# Fitting a helical minibinder to an acyl carrier protein

The target is an acyl carrier protein from Streptomyces: MELAVDSEELRTIVAESLELEPEEVGDGDHFAEDLGMDSLMVLEISSRLEQRYSISVKDESIGSVENLTELRGLVESLLAGESAA

The starting binder has 65 residues: SEEEEEIEEELKEAFHSLRSLRRLARRLGAEELEEEVDEAYDDLFELMREFRRWRARRRRRRRRQ

The two are predicted to dock like this:
Amino acid sequence: MELAVDSEELRTIVAESLELEPEEVGDGDHFAEDLGMDSLMVLEISSRLEQRYSISVKDESIGSVENLTELRGLVESLLAGESAA
Amino acid sequence: SEEEEEIEEELKEAFHSLRSLRRLARRLGAEELEEEVDEAYDDLFELMREFRRWRARRRRRRRRQ
């Protein structure tokens, strides 16, 4: 069983919530400052992640994530925690 | 503005209510209710997008006035 998170899948989720094309979401682009993400978009993304990966995403955790690379790290961490339990 | 912030808070409260309802429906095995809640999520996300568009239009008007 692979626990690796597909970065392109995450990029698609983020892009859809921001109403951007996946090519517009760079790995290091700052969600709030570069891409215009607001707190409502954060909630939408958290819901999509919870549904897609069967994880539980805390609002304060997702709210502190600044870019796609950090988001992947968060999701991988949550998946590892659930698998280890 | 204060009005924009108030609407945003109401939308967040609606989101958290749907999350709680979905969790309860799943715990009870109420699959059809869970499906309806998922549809309500979709409607809420569209409402959130419409609020952002409305806010953007309003901010442009205030800057030009």

The site on the target is mostly helical. It offers the hydrophobic side chains of L40, M41 and L43, the small polar S39 and S47, and a scattering of charges, including the acidic E19, D38, E44, E50 and D59 and the basic R48. The binder meets it with two helices, the first contributing residues such as K12, F15 and H16, the second F45, M48 and R55.

Every structure and binding effect described here is computed, and none is measured. Each trial makes one or more replacements in the reference, meaning the best design so far, and is compared with it.

## Trial 1: H16L

If the starting binder acquires H16L, which way does binding move? Downward, the prediction says.

H16, on the binder's first helix, forms a hydrogen bond with target D59. Leucine has no polar group to offer a carboxylate and only grazes that residue, so it seems to give up a useful interaction for little in return. The starting design remains the reference.

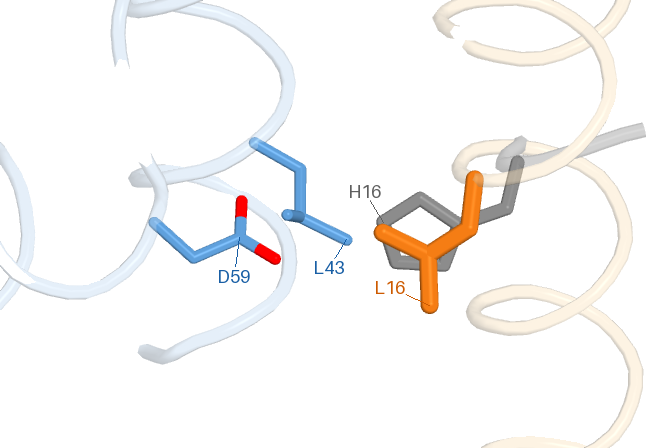
H16L beside target L43 and D59, with the old side chain in gray, the new one in orange and target residues in blue. These views use one predicted model apiece and draw its polar contacts as dashes; the text counts only contacts that most of the models share.

## Trial 2: H16F, R23S and D38N

Does a binder with H16F, R23S and D38N retain, exceed or fall short of the reference's binding? It is predicted to retain it.

F16 trades the hydrogen bond to target D59 for contact with target L43. Binder position 23 has no lasting contact as arginine or serine, and binder position 38 only brushes target Q51 as aspartate or asparagine. The replacements could each be neutral, or their effects could cancel. None is carried forward.

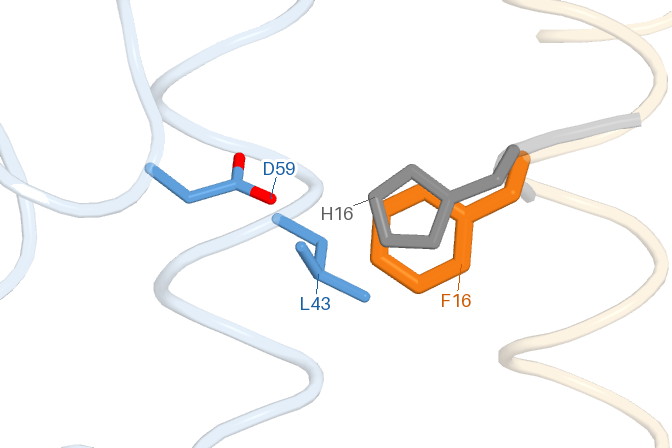
H16F, shown with target L43 and D59.

## Trial 3: F45G

What does F45G do to the interaction with the target? It loosens the modelled interaction.

F45, on the binder's second helix, lies against target E44 and S47. With glycine there, the binder can no longer be placed on the target with confidence. Glycine removes the whole side chain and also tends to destabilize helices, and either effect could contribute. F45 stays.

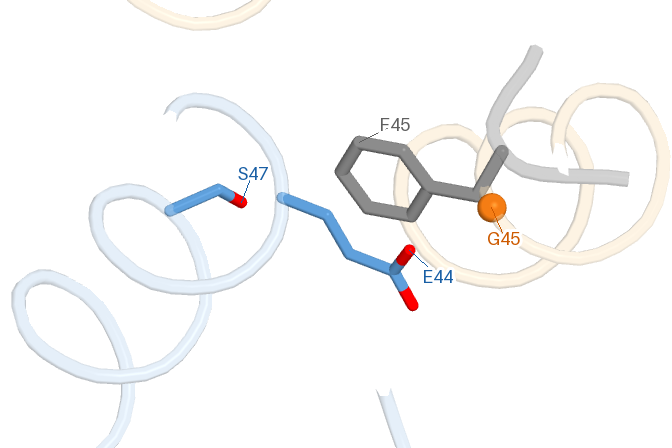
F45G, shown with target E44 and S47.

## Trial 4: H16Y

Would the H16Y variant outcompete the reference for the target? Yes, by prediction it would.

Binder Y16 rests against target L43, and the histidine's hydrogen bond to D59 is gone. That bond is evidently dispensable if something else takes its place. A large aromatic ring probably covers L43 in a way that leucine at this position could not. The H16Y design becomes the reference.

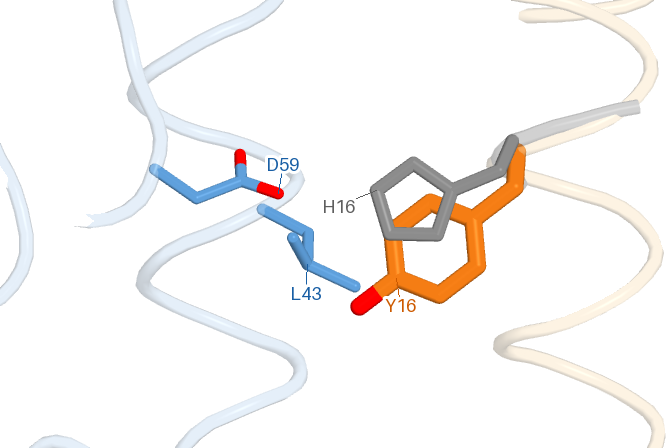
H16Y, shown with target L43 and D59.

## Trial 5: F15L

Does F15L reduce binding to the target? Yes, it reduces predicted binding.

F15, on the binder's first helix, spans target L43 and S47, whereas leucine reaches only L43. Binder Y16 gains contact with target D59, and binder R19 with target E50 and the backbone of V57. However, binder E8 loses its hydrogen bond to target S39, and binder L11 and F51 come away from target L40. The smaller side chain seems to let the binder shift at the expense of its hold around L40. F15 is kept.

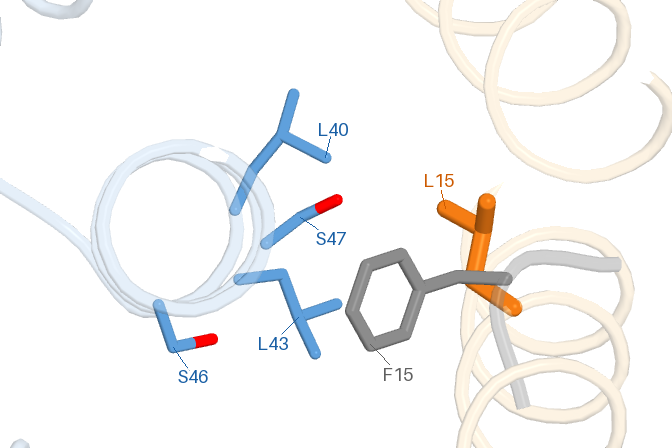
F15L, shown with target L40, L43, S46 and S47.

## Trial 6: D38N

Suppose the binder acquires D38N alone: where does binding go? Upward, according to the computation.

The binder's D38, on its second helix, only skims target Q51, while asparagine settles against it. Binder Y16 also gains a hydrogen bond to target D59, and binder R26 gains one to the backbone of target E50. Removing a negative charge may ease the approach to an acidic target. The same replacement came with no net gain in trial 2, where its companions differed. D38N joins H16Y in the reference.

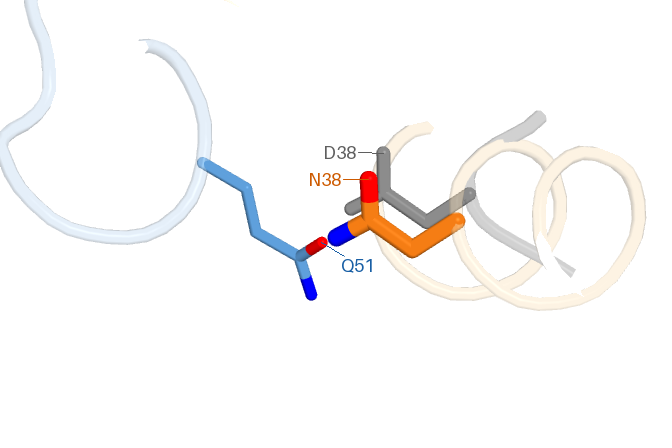
Binder D38N, shown with target Q51.

## Trial 7: F45I

Does the F45I variant match, exceed or fall short of the reference? Its predicted binding falls far short.

In the reference, binder F45 lies across target E44, S47 and R48. Isoleucine reaches only E44. Binder R52 picks up a hydrogen bond to the backbone of target S17, but binder R22 loses its bonds to target S47, and binder R23 its salt bridge to target E50. Hydrophobic character alone appears insufficient, and a broad, flat ring may be what seats the helices here. The reference is unchanged.

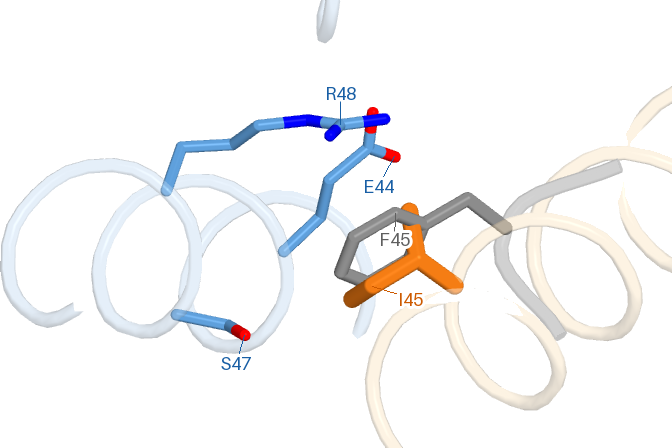
F45I, shown with target E44, S47 and R48.

## Trial 8: M48Y

How does M48Y affect the interaction? It loosens the predicted interaction greatly.

M48, on the binder's second helix, rests on target L40. Tyrosine keeps that contact and adds a hydrogen bond to target D38. Around it, though, binder E8 loses target S39, binder F51 loses target L40, and binder R55 loses its salt bridge to target D38. A rigid ring probably crowds a space that flexible methionine fits, so the new bond comes at its neighbors' expense. M48 stays.

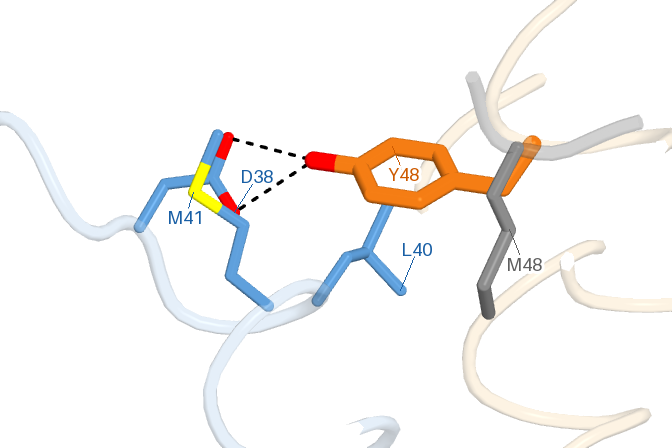
M48Y, shown with target D38, L40 and M41.

## Trial 9: Y16L

Would the Y16L variant beat the reference to the target? No, it is expected to lose by a wide margin.

Binder Y16 touches target L43 and D59 and hydrogen-bonds to the latter. Leucine holds no steady contact with the target. As in trial 1, it seems to lack both the reach and the polar group this position can use. Y16 is retained.

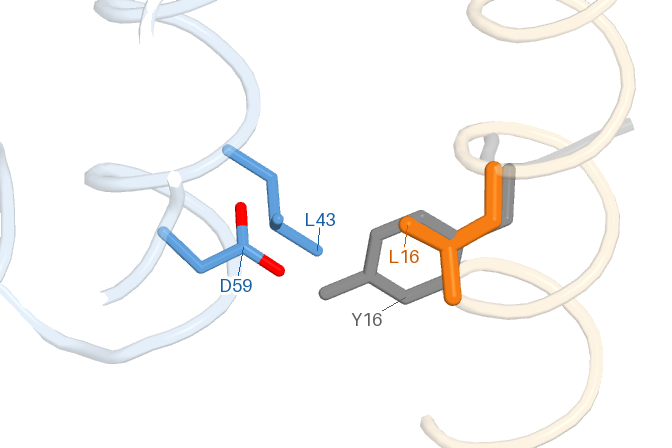
Y16L, shown with target L43 and D59.

## Trial 10: F45Y

Does F45Y weaken binding? No, predicted binding holds.

Binder Y45 covers target E44, S47 and R48 just as phenylalanine does, and adds a hydrogen bond to S47. Binder R26 gains contact with target S54, and binder R49 bonds to the backbone of target E16. These additions bring no clear advantage, which suggests that the ring does the important work. The reference keeps F45.

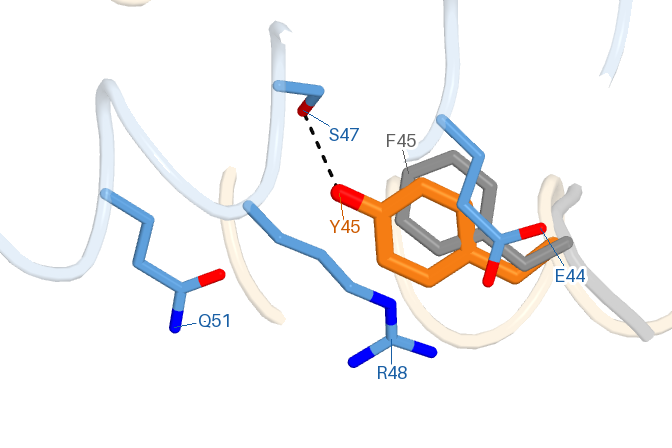
F45Y, shown with target E44, S47, R48 and Q51.

## Trial 11: F45I, R52G and R55E

If the binder takes on F45I, R52G and R55E, which way does binding move? Sharply downward, in the prediction.

In the reference, binder F45 covers target E44, S47 and R48, binder R52 leans on target M41, and binder R55 pairs with target D38. The variant has no reliably modelled position on the target. F45I was already costly alone. Glycine may weaken the second helix and E55 may repel target D38, but their shares cannot be separated. All three are dropped.

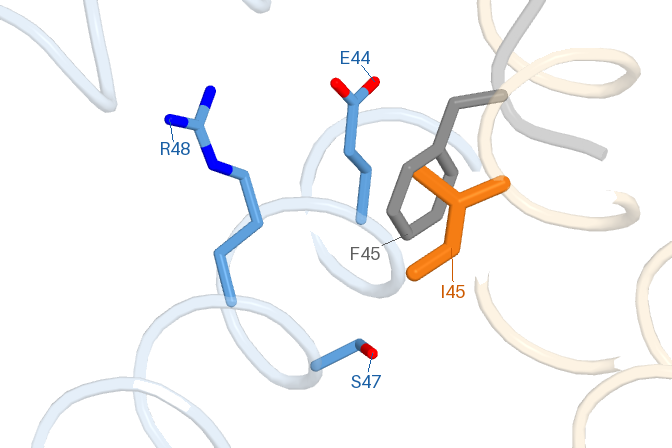
F45I, shown with target E44, S47 and R48.

## Trial 12: K12E

Does the K12E variant keep, surpass or fall below the reference's binding? It is computed to fall far below it.

K12, on the binder's first helix, hydrogen-bonds to target S39 and lays its long chain against L40 and L43. Glutamate keeps only the L43 contact. It is shorter and brings negative charge to an acidic partner, so both lost reach and repulsion are plausible causes. K12 stays.

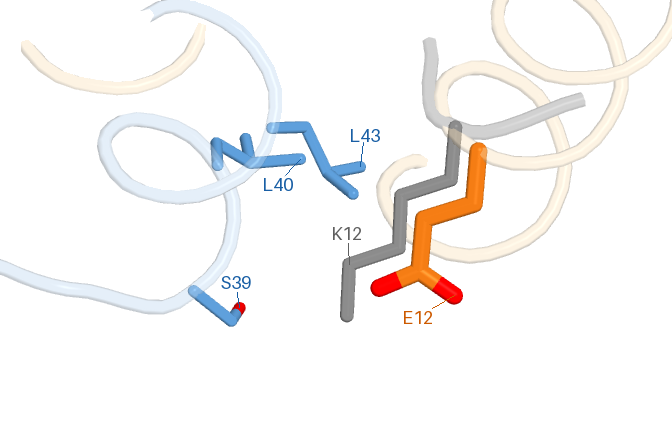
K12E, shown with target S39, L40 and L43.

## Trial 13: R19I, R22E and R52T

What do R19I, R22E and R52T together do to the interaction? They are predicted to loosen it severely.

Binder R19 had formed a salt bridge with target D59, and binder R22 had bonded to target S47 and E50. Neither replacement keeps a lasting contact. Binder T52 only grazes target D38 and M41, where arginine had rested on M41. Binder Y16, R26 and F45 also lose their contacts with target L43, E50 and R48, respectively. Stripping away long, positive side chains probably suits this surface poorly, though no single replacement can be blamed. The reference stands.

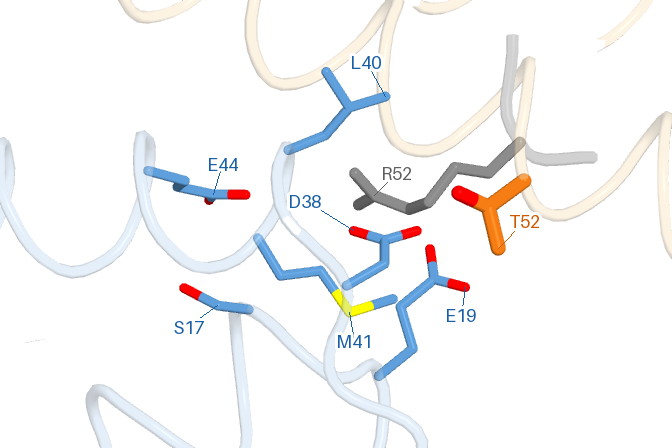
R52T, shown with target S17, E19, D38, L40, M41 and E44.

## Trial 14: Y16F, R19F and F45P

Would a variant with Y16F, R19F and F45P outcompete the reference? No, it is predicted to lose heavily.

The modelling finds no convincing bound arrangement. Binder positions 16 and 19 lose the groups that bonded to target D59, and position 45 loses the ring that covered target E44, S47 and R48. Proline also tends to break a helix, making it a reasonable suspect, but it is not tested alone. Nothing is carried forward.

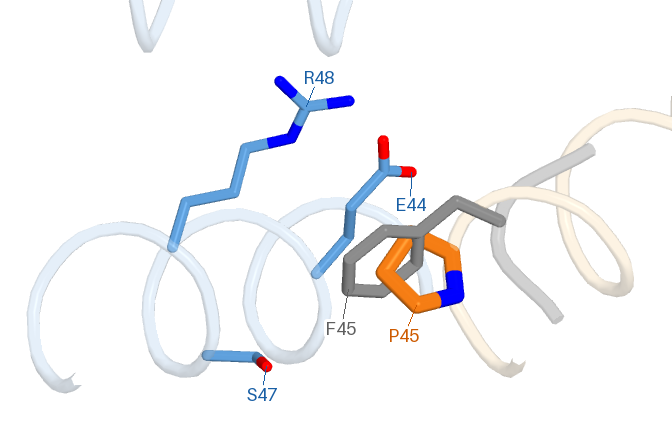
F45P, shown with target E44, S47 and R48.

## Trial 15: A14T, Y41L and R49H

Do A14T, Y41L and R49H reduce binding? No, together they increase predicted binding.

Binder position 14 has no steady target contact before or after, and L41 touches target S47 more lightly than Y41 did. Binder R49 had contacted target E19 and formed a salt bridge with E44, but it sat close to the like charge of target R48. H49 lies against E19 and E44 and hydrogen-bonds to E44, while binder D42 gains a salt bridge to target R48. Relief of repulsion is a plausible explanation, although the gain belongs to the set as a whole. All three enter the reference.

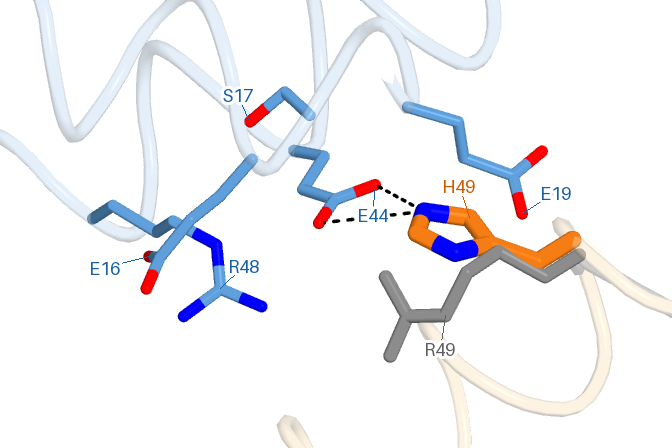
R49H, shown with target E16, S17, E19, E44 and R48.

## Trial 16: L41A

If the reference acquires L41A, where does binding head? Downward, the computation indicates.

Leucine and alanine at binder position 41 both only brush target S47, so the direct contact does not explain the result. Elsewhere, binder R22 loses its hydrogen bond to the backbone of target S47, and binder D42 its salt bridge to target R48. Leucine's bulk may help position those neighbors. L41 is kept.

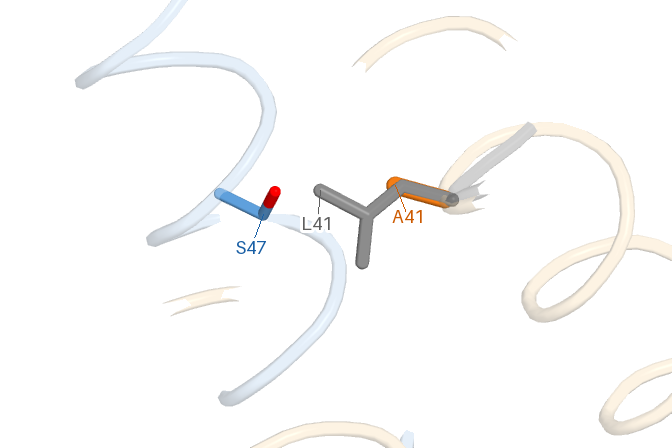
L41A, shown with target S47.

## The resulting design

The best design overall comes from trial 15 and carries A14T, H16Y, D38N, Y41L and R49H. Its interface is modelled with confidence, and it is predicted to bind far better than the starting design.

Its sequence is: SEEEEEIEEELKETFYSLRSLRRLARRLGAEELEEEVNEALDDLFELMHEFRRWRARRRRRRRRQ

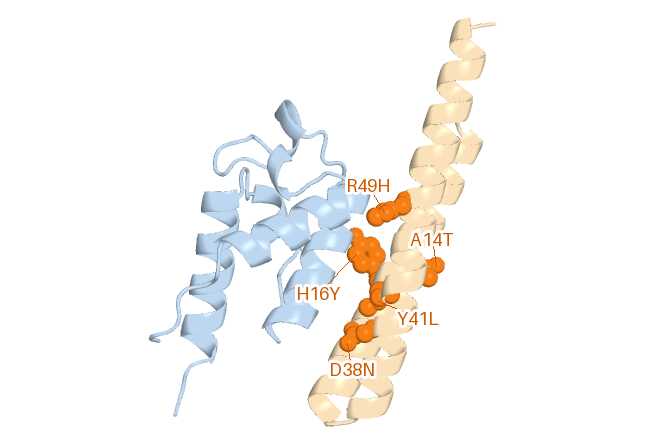
The whole final complex, with the target in pale blue, the binder in pale orange and the side chains that differ from the start as orange spheres.

## What this target wants from a binder

The predictions favor aromatic rings along the target's L43 to S47 stretch. On the binder, that means phenylalanine at 15, tyrosine at 16, and phenylalanine or tyrosine at 45. Around target S39 and L40, they favor the long, flexible binder K12 and M48, accompanied by E8 and F51.

Around this core, the favored design matches the target's charges. Binder R19 meets target D59, R22 and R23 meet E50, R53 meets E19, and R55 meets target D38, although none of these pairs is tested in isolation. Near target Q51, neutral asparagine is preferred to aspartate at binder position 38. Beside target R48, the favored combination has binder H49 and D42, and leucine does better than alanine at binder position 41.

The predictions argue against smaller or nonaromatic side chains at binder positions 15, 16 and 45, glutamate at 12, tyrosine at 48, and removing several interface arginines together. They also show that an added hydrogen bond is no guarantee of improvement, particularly when it displaces the contacts around it.